Side-chain swaps in an antibody Fv against NAD kinase

The target is NAD kinase (nadK) from Syntrophomonas wolfei subsp. wolfei: MKIILVNNRFKENTEKKAQEIAGQLSALNVEVIIDNGLDEPYAGTVDFIMVLGGDGTMLRAARRYGQRAIPVLGVNMGTVGFLSNIEINELAEYLPLILREEYSLEARMMLEVAVFQQQSLLTRVFCLNELLLRSNSPRMLSFALEISGQKLEPYRGDGLIVSTTTGSTAYSLSAGGPIADPQLDAFIVTPVASHIINKRPLVVSPEREISLHLLEEREAIIGIDGQIKMDFGAENRVLIKRAPHPLLMVNLKAKPFFTSIDRSLQRQ

The starting Fv, numbered sequentially along each chain: VH: EVQLVQSGAEVKKPGASVKVSCKASGYRFTNYWIHWVRQAPGQGLEWIGGINPSGGYTTYRRKFQGRVTMTADTSTSTVYMELSSLRSEDTAVYYCTRDYEGTYLVSPDYWGQGTLVTVSS VL: DVQVTQSPSSLSASVGDRVTITCRSSQSLADSYGDTFLSWYLHKPGKAPQLLIYGISNRFSGVPDRFSGSGSGTDFTLTISSLQPEDFATYYCLQGTHQPYTFGQGTKVEIK

The two are predicted to dock like this:
């Protein structure tokens, strides 16, 4: 069995813990590839991905590996979030099930985000939580939202969030969007500080294409999962679709989403 | 072996432009951002901006916005930084460095040898 | 802009001494997920900067064990446990969390 071990190297003292876990796996004849997020994703064939960390580490792993249809297990290292399944101190208990492939998978929709300058593709990224369009100046934005070619009335305000249902508990929630069951596939479109009273959050079919562009020259930013930021201007547009593959999250331990919402949100 | 090799020293007059090159080798060029950092005489290090060689997306520090242009040539694995409307305070050593996560400056690990640009009348 | 201030600006020490350099930012360097992009560099005249520590406490490949980093939030420390002759240089911290990315002003370490 060959496993990628995704480590969070952006918190203090994570390397020693990752090496200890790699040693435990190697003692069970598991080949371990450690990914610290500093270099290219491992390109070779692997059977399983184990993510050591909180939601931020899971988001990085999803962007790096989520389109490869490999099972991904979140292992919590201290801060309870929405994307971990087991605690680090439970890993030894669940290892036999992992090695025997005795677990279920939960599919989580991802976004495919393509940013253009005029007609040229500048970049394509995948994300698990959301795209944020926001102003990068004291002035508010005026921007157009199109859903499958249908133009909505122009938006004015600080920006817009397009999230997955998984992302409904992240920035979208803070901007007034609904909490959504992460087992649903949908876009959630949430205005940020809109000056137009009737611009409410929208829940949109995952089969739609969402397009955004500015209607005036302004300095704006596209944010991806709160971890990638890109300048965005009047010559740019972004196209958002459901990604070709969902993130395949491993479920070893029952983790009731609805009964844990308050605890998970408070601990963020 | 990862290497970033920069073009040689340049002397310019105020109002001119300079174009510094940074040739990358030993890794997959399009998978890493290139950032530019300068050091004026007797001063600390100053971030200028960065470029994603895949597609040419750029981000610039605001004080250089409008004067700096970064480009990438994937066929030669080379990034260029052009700084226009040069002033005497632009005299500095200019470094290129690579980083995988371009939006954050996570761990600029390999650096070019530096290019001295002198602006004098 | 996020200001990053190093202390001290310079110091003199003997070979074998323990050296501590601090880096303080004007706002937290943790992102919304608690990830911190704080790194430490060694810089000698005529040479490119060299990465020592990234993500607060992780030694870059080939960096000796005598270098260690620690801290959280706004306060960070580079420690050299036993100063060696090759360690005299200027040291910089870099915050890479908030654009514009900023370096500390530098700490010059001179050997007595």
């Amino acid at each position: 069995m060959k496993i990628i071990l995704v480590n969070n190297r952006f918190k203090e003292n994570t390397e020693k813990k990752a090496q200890e876990i790699a040693g435990q796996l190697s003692a069970l004849n598991v080949e371990v590839i450690i990914d610290n997020g500093l270099d290219e994703p491992y390109a070779g064939t692997v059977d399983f991905i184990m993510v050591l960390g909180g939601d931020g580490t899971m988001l990085r792993a999803a962007r790096r590996y989520g389109q490869r249809a490999i099972p991904v297990l979140g292992v919590n290292m201290g801060t309870v979030g929405f994307l971990s399944n087991i605690e680090i101190n439970e890993l030894a208990e669940y290892l036999p099930l992992i090695l025997r492939e005795e677990y279920s998978l939960e599919a989580r929709m991802m976004l495919e985000v393509a940013v253009f300058q005029q007609q040229s593709l500048l970049t394509r990224v995948f994300c698990l939580n959301e795209l944020l369009l926001r102003s990068n100046s004291p002035r508010m934005l005026s921007f157009a939202l199109e859903i499958s070619g249908q133009k909505l009335e122009p938006y004015r305000g600080d920006g817009l969030i397009v999230s997955t249902t998984t992302g409904s508990t992240a920035y979208s929630l803070s901007a007034g969007g609904p909490i959504a069951d992460p087992q649903l596939d949908a876009f959630i479109v949430t205005p940020v500080a809109s000056h137009i009273i009737n611009k409410r959050p929208l829940v949109v079919s995952p089969e739609r294409e969402i397009s955004l562009h500015l209607l005036e020259e302004r300095e704006a930013i596209i944010g991806i999962d709160g971890q990638i930021k890109m300048d965005f201007g009047a010559e740019n547009r972004v196209l958002i679709k459901r990604a070709p593959h969902p993130l395949l999250m491993v479920n070893l331990k029952a983790k009731p989403f609805f009964t844990s919402i308050d605890r998970s949100l408070q601990r963020q | 072996e990862v290497q970033l090799v920069q073009s040689g020293a340049e002397v310019k007059k105020p109002g001119a432009s300079v174009k510094v090159s940074c040739k990358a080798s030993g890794y997959r060029f399009t998978n890493y951002w290139i950032h530019w950092v300068r050091q004026a005489p007797g001063q600390g290090l100053e971030w200028i901006g960065g470029i994603n060689p895949s597609g040419g997306y750029t981000t610039y520090r605001r004080k250089f916005q409008g004067r700096v242009t970064m480009t990438a040539d994937t066929s030669t694995s080379t990034v260029y930084m052009e700084l226009s409307s040069l002033r005497s305070e632009d005299t500095a050593v200019y470094y290129c460095t690579r980083d995988y996560e371009g939006t954050y400056l996570v761990s600029p690990d390999y650096w070019g040898q530096g290019t001295l640009v002198t602006v004098s009348s | 802009d996020v200001q990053v201030t190093q202390s001290p600006s310079s110091l003199s020490a003997s070979v074998g001494d323990r050296v501590t350099i601090t880096c303080r930012s004007s706002q937290s360097l943790a992102d919304s997920y608690g990830d911190t992009f704080l790194s430490w560099y060694l810089h000698k005249p005529g040479k490119a900067p060299q990465l020592l520590i990234y993500g607060i406490s992780n030694r870059f490949s080939g960096v000796p064990d005598r270098f260690s980093g620690s801290g959280s939030g706004t306060d960070f420390t580079l420690t050299i446990s036993s100063l060696q002759p090759e360690d005299f240089a200027t040291y910089y911290c870099l915050q890479g969390t908030h654009q514009p990315y900023t370096f500390g002003q530098g700490t010059k370490v001179e050997i007595k």

All structures and binding outcomes here are computational estimates, and none has been measured.

1. What happens with heavy-chain R28->T and N31->R? Prediction: a large loss against the starting design, which remains the incumbent. Heavy-chain N31 rests against target E40 and hydrogen bonds to it, while heavy-chain R28 only grazes it. Arginine might seem a natural partner for glutamate, but the mutant cannot be placed reliably on the target. Perhaps the site needs the short amide, although the swaps are not separated here.

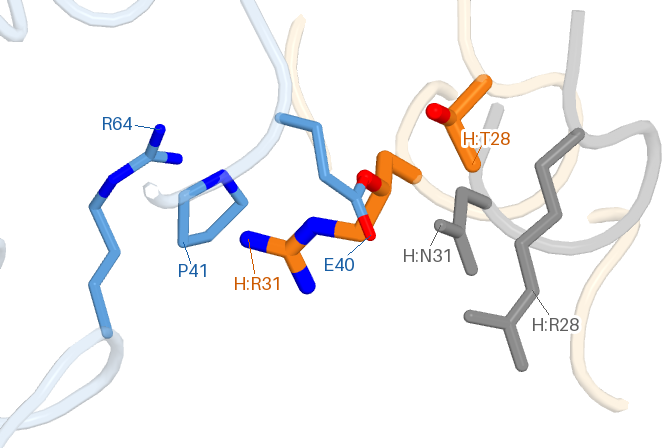
Heavy-chain N31->R and R28->T, with old side chains in gray, new ones in orange, and target E40, P41 and R64 in blue. Only one of the repeated predictions is pictured each time, with dashes for its possible hydrogen bonds; the text follows the consensus of the predictions, so the two can differ.

2. What if heavy-chain R28->T is paired with light-chain A30->V? Prediction: the pair scores below the incumbent. Light-chain A30, in CDR-L1, has no consistent target contact, and heavy-chain R28 has only its marginal one with target E40. No dependable model of the mutant complex emerges, so the contacts leave this loss unexplained.

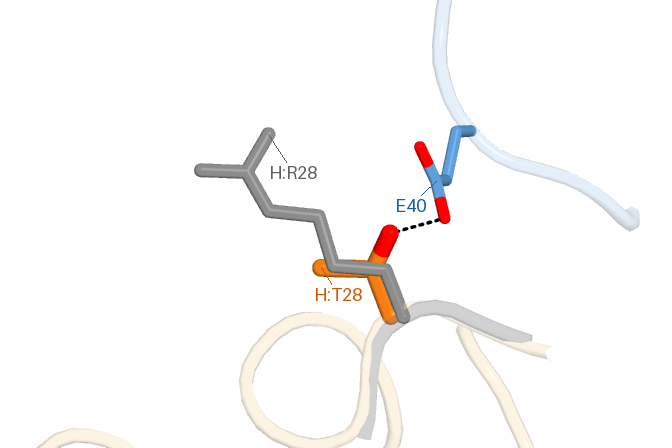
Heavy-chain R28->T beside target E40.

3. How does heavy-chain R28->T fare with heavy-chain S54->Y? Prediction: the mutant is computed to be favorable and becomes the incumbent. In CDR-H1, the new threonine hydrogen bonds to target E40, which arginine hardly reached. In CDR-H2, serine only brushed target L122, whereas tyrosine lies against target T123. A well-placed hydroxyl or the broader ring could each contribute.

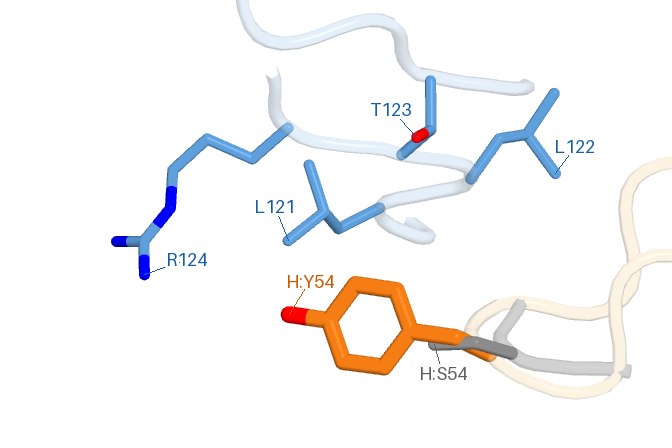
Heavy-chain S54->Y along target L121, L122, T123 and R124.

4. What comes of heavy-chain T28->K and Y54->S? Prediction: probably a loss, and the incumbent stays. Lysine gives up threonine's hydrogen bond to target E40 for a glancing contact, and serine only skims target L122 and T123. Heavy-chain R62 also loses its salt bridge to target E219. As the lysine shows, a nearby opposite charge does not guarantee an ion pair.

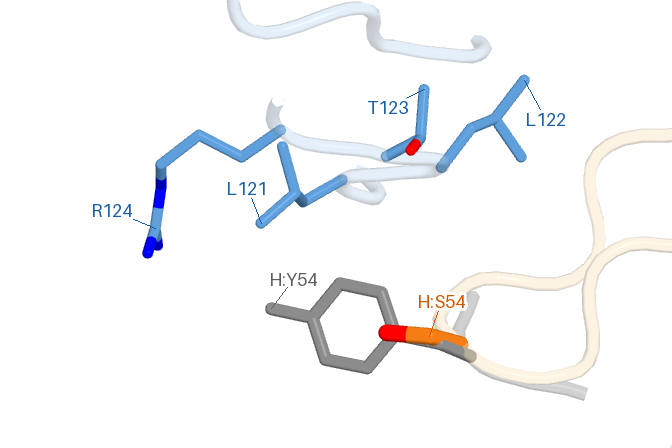
Heavy-chain Y54->S near target L121 through R124.

5. Where do heavy-chain Y54->I and Y100->R lead? Prediction: the mutant scores far below the incumbent. Heavy-chain Y100, in CDR-H3, covers target L38, D39 and E40, and heavy-chain Y54 leans on target T123. The mutant has no reliable bound arrangement. Arginine may be a poor substitute for a flat ring even beside acidic residues, but neither swap is isolated.

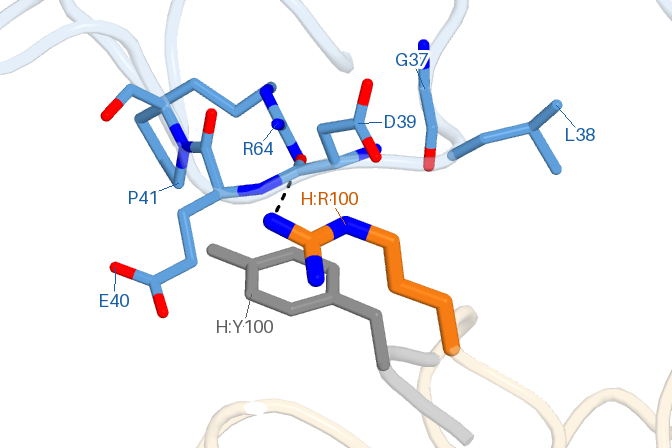
Heavy-chain Y100->R with target G37 through P41 and R64.

6. What about heavy-chain Y54->S with light-chain T97->D? Prediction: essentially no change, so the incumbent is kept. Serine gives up the ring's contact with target T123, while the CDR-L3 aspartate just reaches target K229 from a previously unengaged position. Elsewhere, heavy-chain E101 gains a salt bridge to target R9, and heavy-chain R62 loses its bridge to target E219. Such trades may cancel.

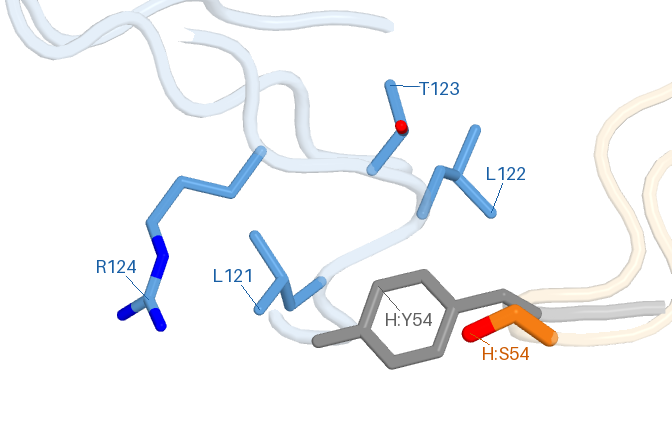
Heavy-chain Y54->S facing target L121 through R124.

7. And if heavy-chain Y54->S comes with light-chain H98->D? Prediction: a slight gain, and both swaps carry forward alongside heavy-chain T28. The restored serine trades tyrosine's packing for faint contact with target L122 and T123. Neither histidine nor aspartate at light-chain 98, in CDR-L3, engages the target consistently, so the contacts do not account for the gain.

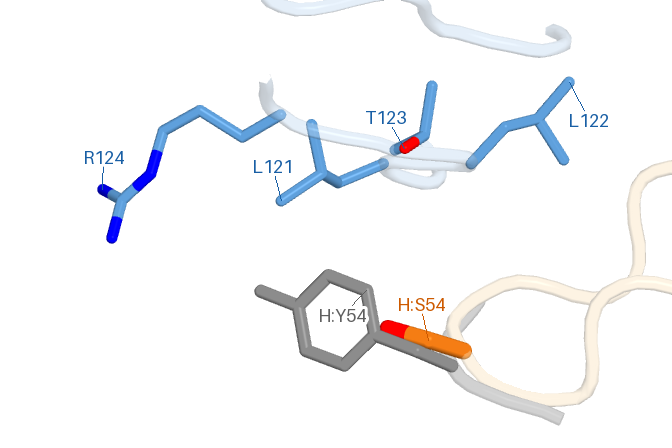
Heavy-chain Y54->S next to target L121 through R124.

8. How do light-chain G34->S and D98->H compare? Prediction: about level with the incumbent, which stays. Serine in CDR-L1 grazes target F10 and K11 just as glycine did, and light-chain 98 remains unengaged. Around target K229, heavy-chain Y104 gains a hydrogen bond while heavy-chain T103 loses its own, consistent with a reshuffle of little net effect.

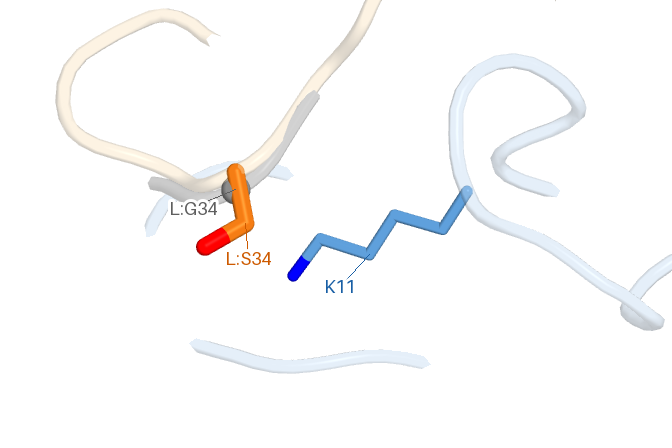
Light-chain G34->S beside target K11.

9. What does heavy-chain G102->D do alone? Prediction: it is computed to be neutral and is not kept. Glycine at this CDR-H3 position has no lasting contact, whereas aspartate forms salt bridges with R60 and R63 on a target helix. The charges match, but heavy-chain R62 loses its bridge to target E219 and heavy-chain Y100 its packing against target L38. Those losses, or the cost of stripping water from a charge, may offset the new pairing.

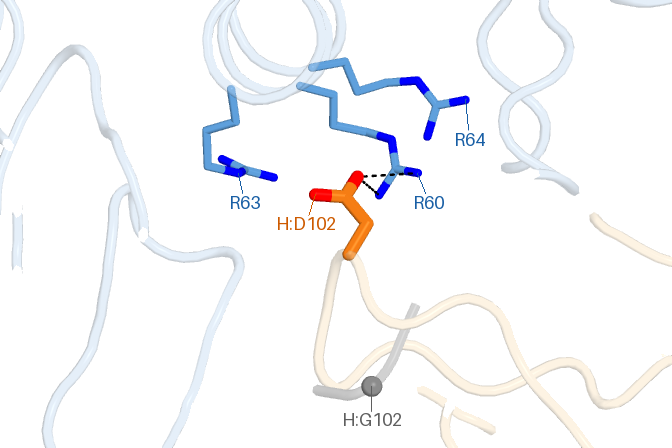
Heavy-chain G102->D with target R60, R63 and R64, the old binder overlaid on the new pose.

10. What follows from heavy-chain V106->F? Prediction: a large gain, giving a new incumbent. Valine in CDR-H3 sits against target F10, yet phenylalanine makes no persistent target contact. Elsewhere, heavy-chain R98 gains a salt bridge to target D39, and heavy-chain Y104 hydrogen bonds to target Q227 and meets I228, while some other packing is lost. The ring may reshape the loop, but similar shifts accompany neutral mutants, so the contacts do not fully explain the gain.

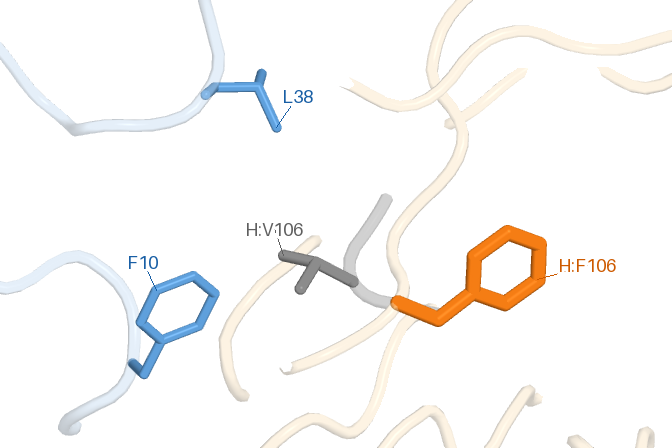
Heavy-chain V106->F with target F10 and L38.

11. What is the effect of light-chain S32->D and D98->H? Prediction: the pair is expected to help slightly and is carried forward. In CDR-L1, serine scarcely met target G226, while aspartate hydrogen bonds to target Y171, whose hydroxyl suits a carboxylate. Histidine gives up a faint contact with target K229, and heavy-chain T59 gains a hydrogen bond to target D231. The added bonds are a plausible source of the gain.

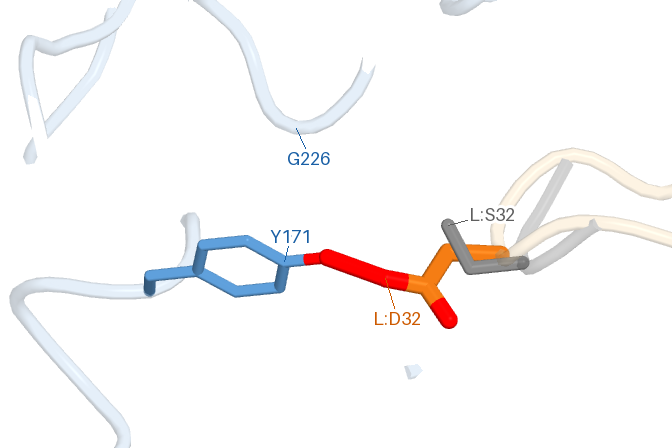
Light-chain S32->D near target Y171 and G226.

12. What do heavy-chain Y57->R, light-chain Y54->V and light-chain Q99->Y do together? Prediction: they are computed to be strongly unfavorable and are dropped. Arginine in CDR-H2 keeps tyrosine's contact with target M230 but loses L122 and the hydrogen bond to the D231 backbone. The framework valine still meets target F10 and L38 but loses both packing and hydrogen bonding with target R9. Light-chain 99 gives up a marginal touch on target K229. Removing tyrosines that use both ring and hydroxyl is a likely cost.

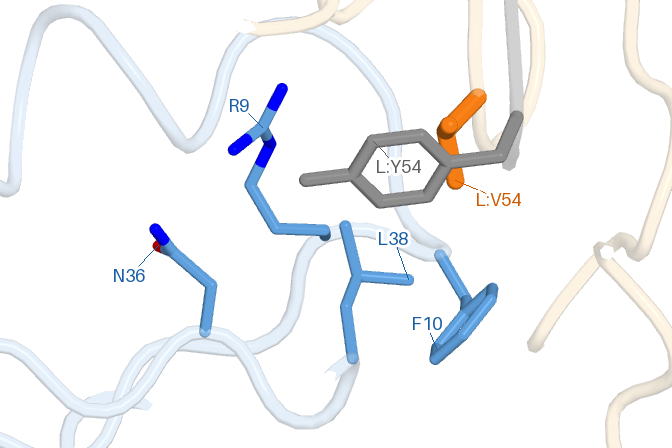
Light-chain Y54->V among target R9, F10, N36 and L38.

13. How does heavy-chain G102->D fare with light-chain D32->S? Prediction: the mutant scores below the incumbent. The formerly unengaged heavy-chain position now puts its carboxylate against hydrophobic target I228, without the earlier arginine bridges. Serine exchanges the hydrogen bond to target Y171 for a brush with target G226. Either change could contribute to the loss.

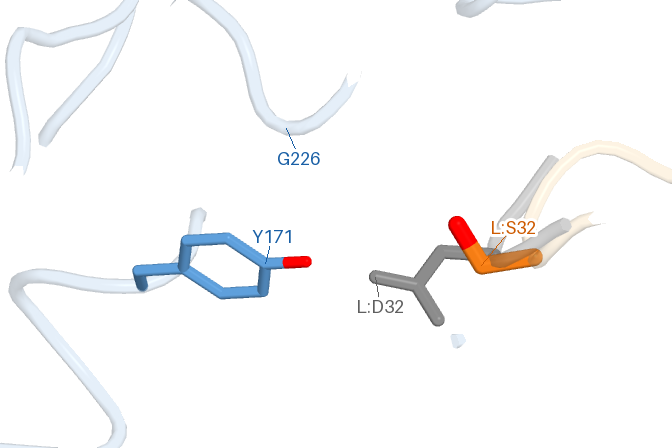
Light-chain D32->S near target Y171 and G226.

14. What of heavy-chain Y57->V, E101->W, T103->Y and Y104->S, plus light-chain Y33->Q? Prediction: the set is expected to hurt greatly and is discarded. In the incumbent, heavy-chain Y57 engages target L122, M230 and D231, and heavy-chain E101 pairs with target R60. Heavy-chain T103 and Y104 hold the target strand from Q227 to K229, while light-chain Y33 nestles against target G56, L59 and Q227. The mutant cannot be positioned with confidence, plausibly because so many anchors change at once.

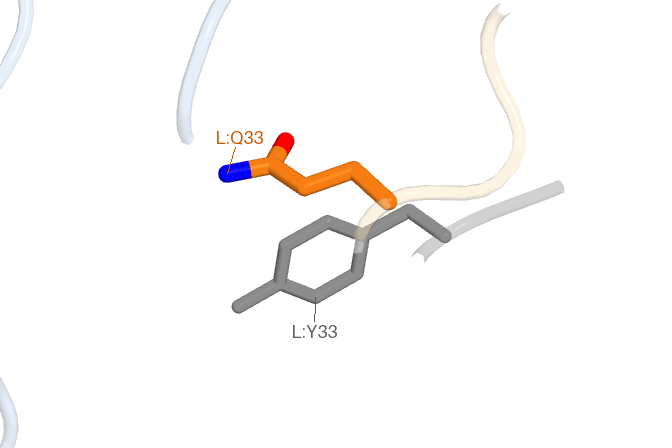
Light-chain Y33->Q, the old binder overlaid on the new pose, with no target residue near enough to draw.

15. Where do heavy-chain Y57->W and light-chain H98->D land? Prediction: roughly even, leaving the incumbent in place. Tryptophan retains packing with target L122 and M230 and adds K229, but lacks tyrosine's hydrogen bond to the target D231 backbone. Aspartate just reaches target K229, which histidine did not engage. The larger aromatic surface may compensate for the missing bond.

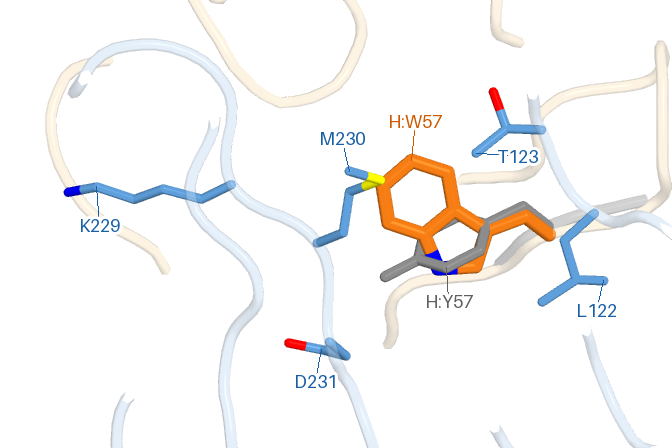
Heavy-chain Y57->W with target L122, T123, K229, M230 and D231.

16. What results from heavy-chain W33->Y, L105->F and F106->Y, plus light-chain S57->T and H98->D? Prediction: the mutant scores above the incumbent and replaces it. Light-chain D98 now forms a salt bridge with target K229, where histidine had no stable contact. Heavy-chain F105 lies against target F10 and R60 as leucine did, offering a ring suited to aromatic and cationic neighbors. Heavy-chain 33 and 106 remain unengaged, and light-chain 57 still skims target E12 and N13. Heavy-chain T103 now pairs backbone to backbone with target K229 and contacts M230. No single swap can take the credit.

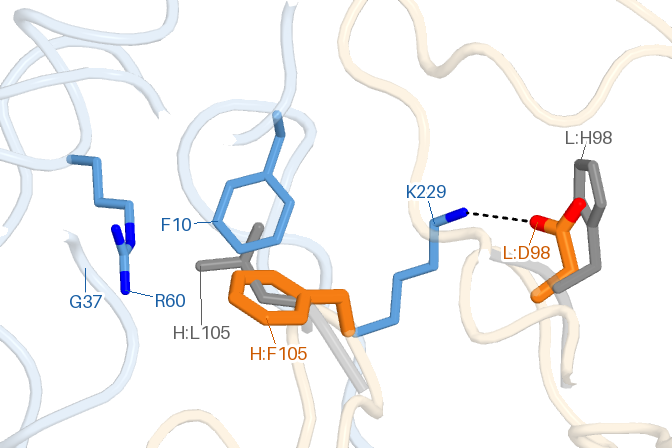
Heavy-chain L105->F and light-chain H98->D with target F10, G37, R60 and K229.

17. What happens with light-chain F37->Y and T57->S? Prediction: a loss, so neither is kept. Tyrosine preserves the ring contact with target F10 and adds a hydrogen bond to target R60. Serine, in CDR-L2, turns threonine's faint contacts into packing with target E12 and hydrogen bonding with N13. However, heavy-chain T103 loses its backbone pairing with target K229 and its contact with M230, and heavy-chain Y104 leaves target R60. These CDR-H3 losses may outweigh the local additions.

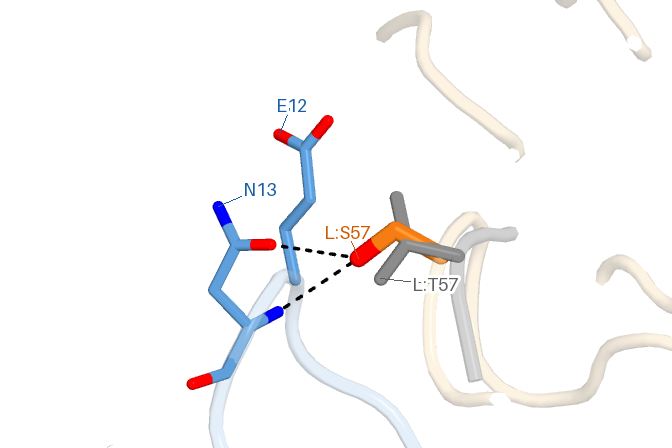
Light-chain T57->S beside target E12 and N13.

18. And if light-chain T57->S comes with heavy-chain S107->A? Prediction: the pair is computed to be unfavorable, and the incumbent stands. Alanine grazes target L38 as serine did. Light-chain S57 again moves into contact with target E12 and bonds to the N13 backbone. Heavy-chain E101 switches its salt bridge from target R60 to R63, and heavy-chain T103 again loses its backbone pairing and its contact with target M230. The repetition casts suspicion on the shared swap, though it is never tested alone.

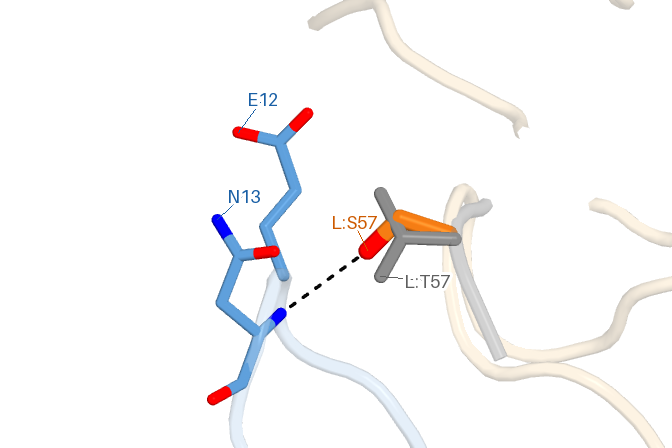
Light-chain T57->S with target E12 and N13.

The best design is mutant 16, predicted to be far better than the start. It carries heavy-chain R28->T, W33->Y, L105->F and V106->Y, with light-chain S32->D, S57->T and H98->D.

Its sequence: VH: EVQLVQSGAEVKKPGASVKVSCKASGYTFTNYYIHWVRQAPGQGLEWIGGINPSGGYTTYRRKFQGRVTMTADTSTSTVYMELSSLRSEDTAVYYCTRDYEGTYFYSPDYWGQGTLVTVSS VL: DVQVTQSPSSLSASVGDRVTITCRSSQSLADDYGDTFLSWYLHKPGKAPQLLIYGITNRFSGVPDRFSGSGSGTDFTLTISSLQPEDFATYYCLQGTDQPYTFGQGTKVEIK

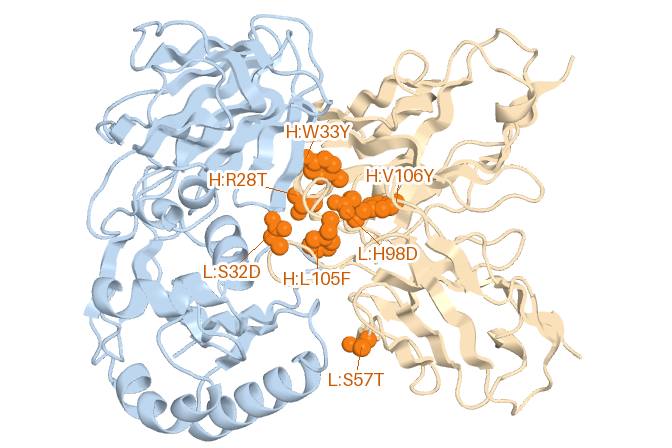
The whole final complex, with the target pale blue, the binder pale orange and side chains that differ from the start as orange spheres.

What, then, does this target want? The predictions favor aromatic surfaces bordered by well-placed polar groups. Target F10 is surrounded by the rings of heavy-chain F105 and light-chain F37 and Y54. Nearby, light-chain Y54 and N58 hydrogen bond to target R9, light-chain D35 pairs with target K11, and light-chain Y33 lies against target G56, L59 and Q227. The acidic target loop at D39 and E40 takes the rings of heavy-chain Y32 and Y100, the short amide of heavy-chain N31 and the positive charge of heavy-chain R98.

Along target Q227 to D231, the models favor an aromatic at heavy-chain 57, tyrosine at heavy-chain 104 and backbone pairing by heavy-chain T103. Further salt bridges join light-chain D98 to target K229, heavy-chain E101 to target R60 and heavy-chain R62 to target E219. The clearest predicted gain from a single swap comes from an aromatic at heavy-chain 106, despite its lack of steady target contact.

The predictions argue against combinations that strip out the interface tyrosines, and against adding long positive side chains merely because target E40 is near. They also give no automatic reward for a new salt bridge or hydrogen bond, particularly when CDR-H3 gives up contacts in exchange.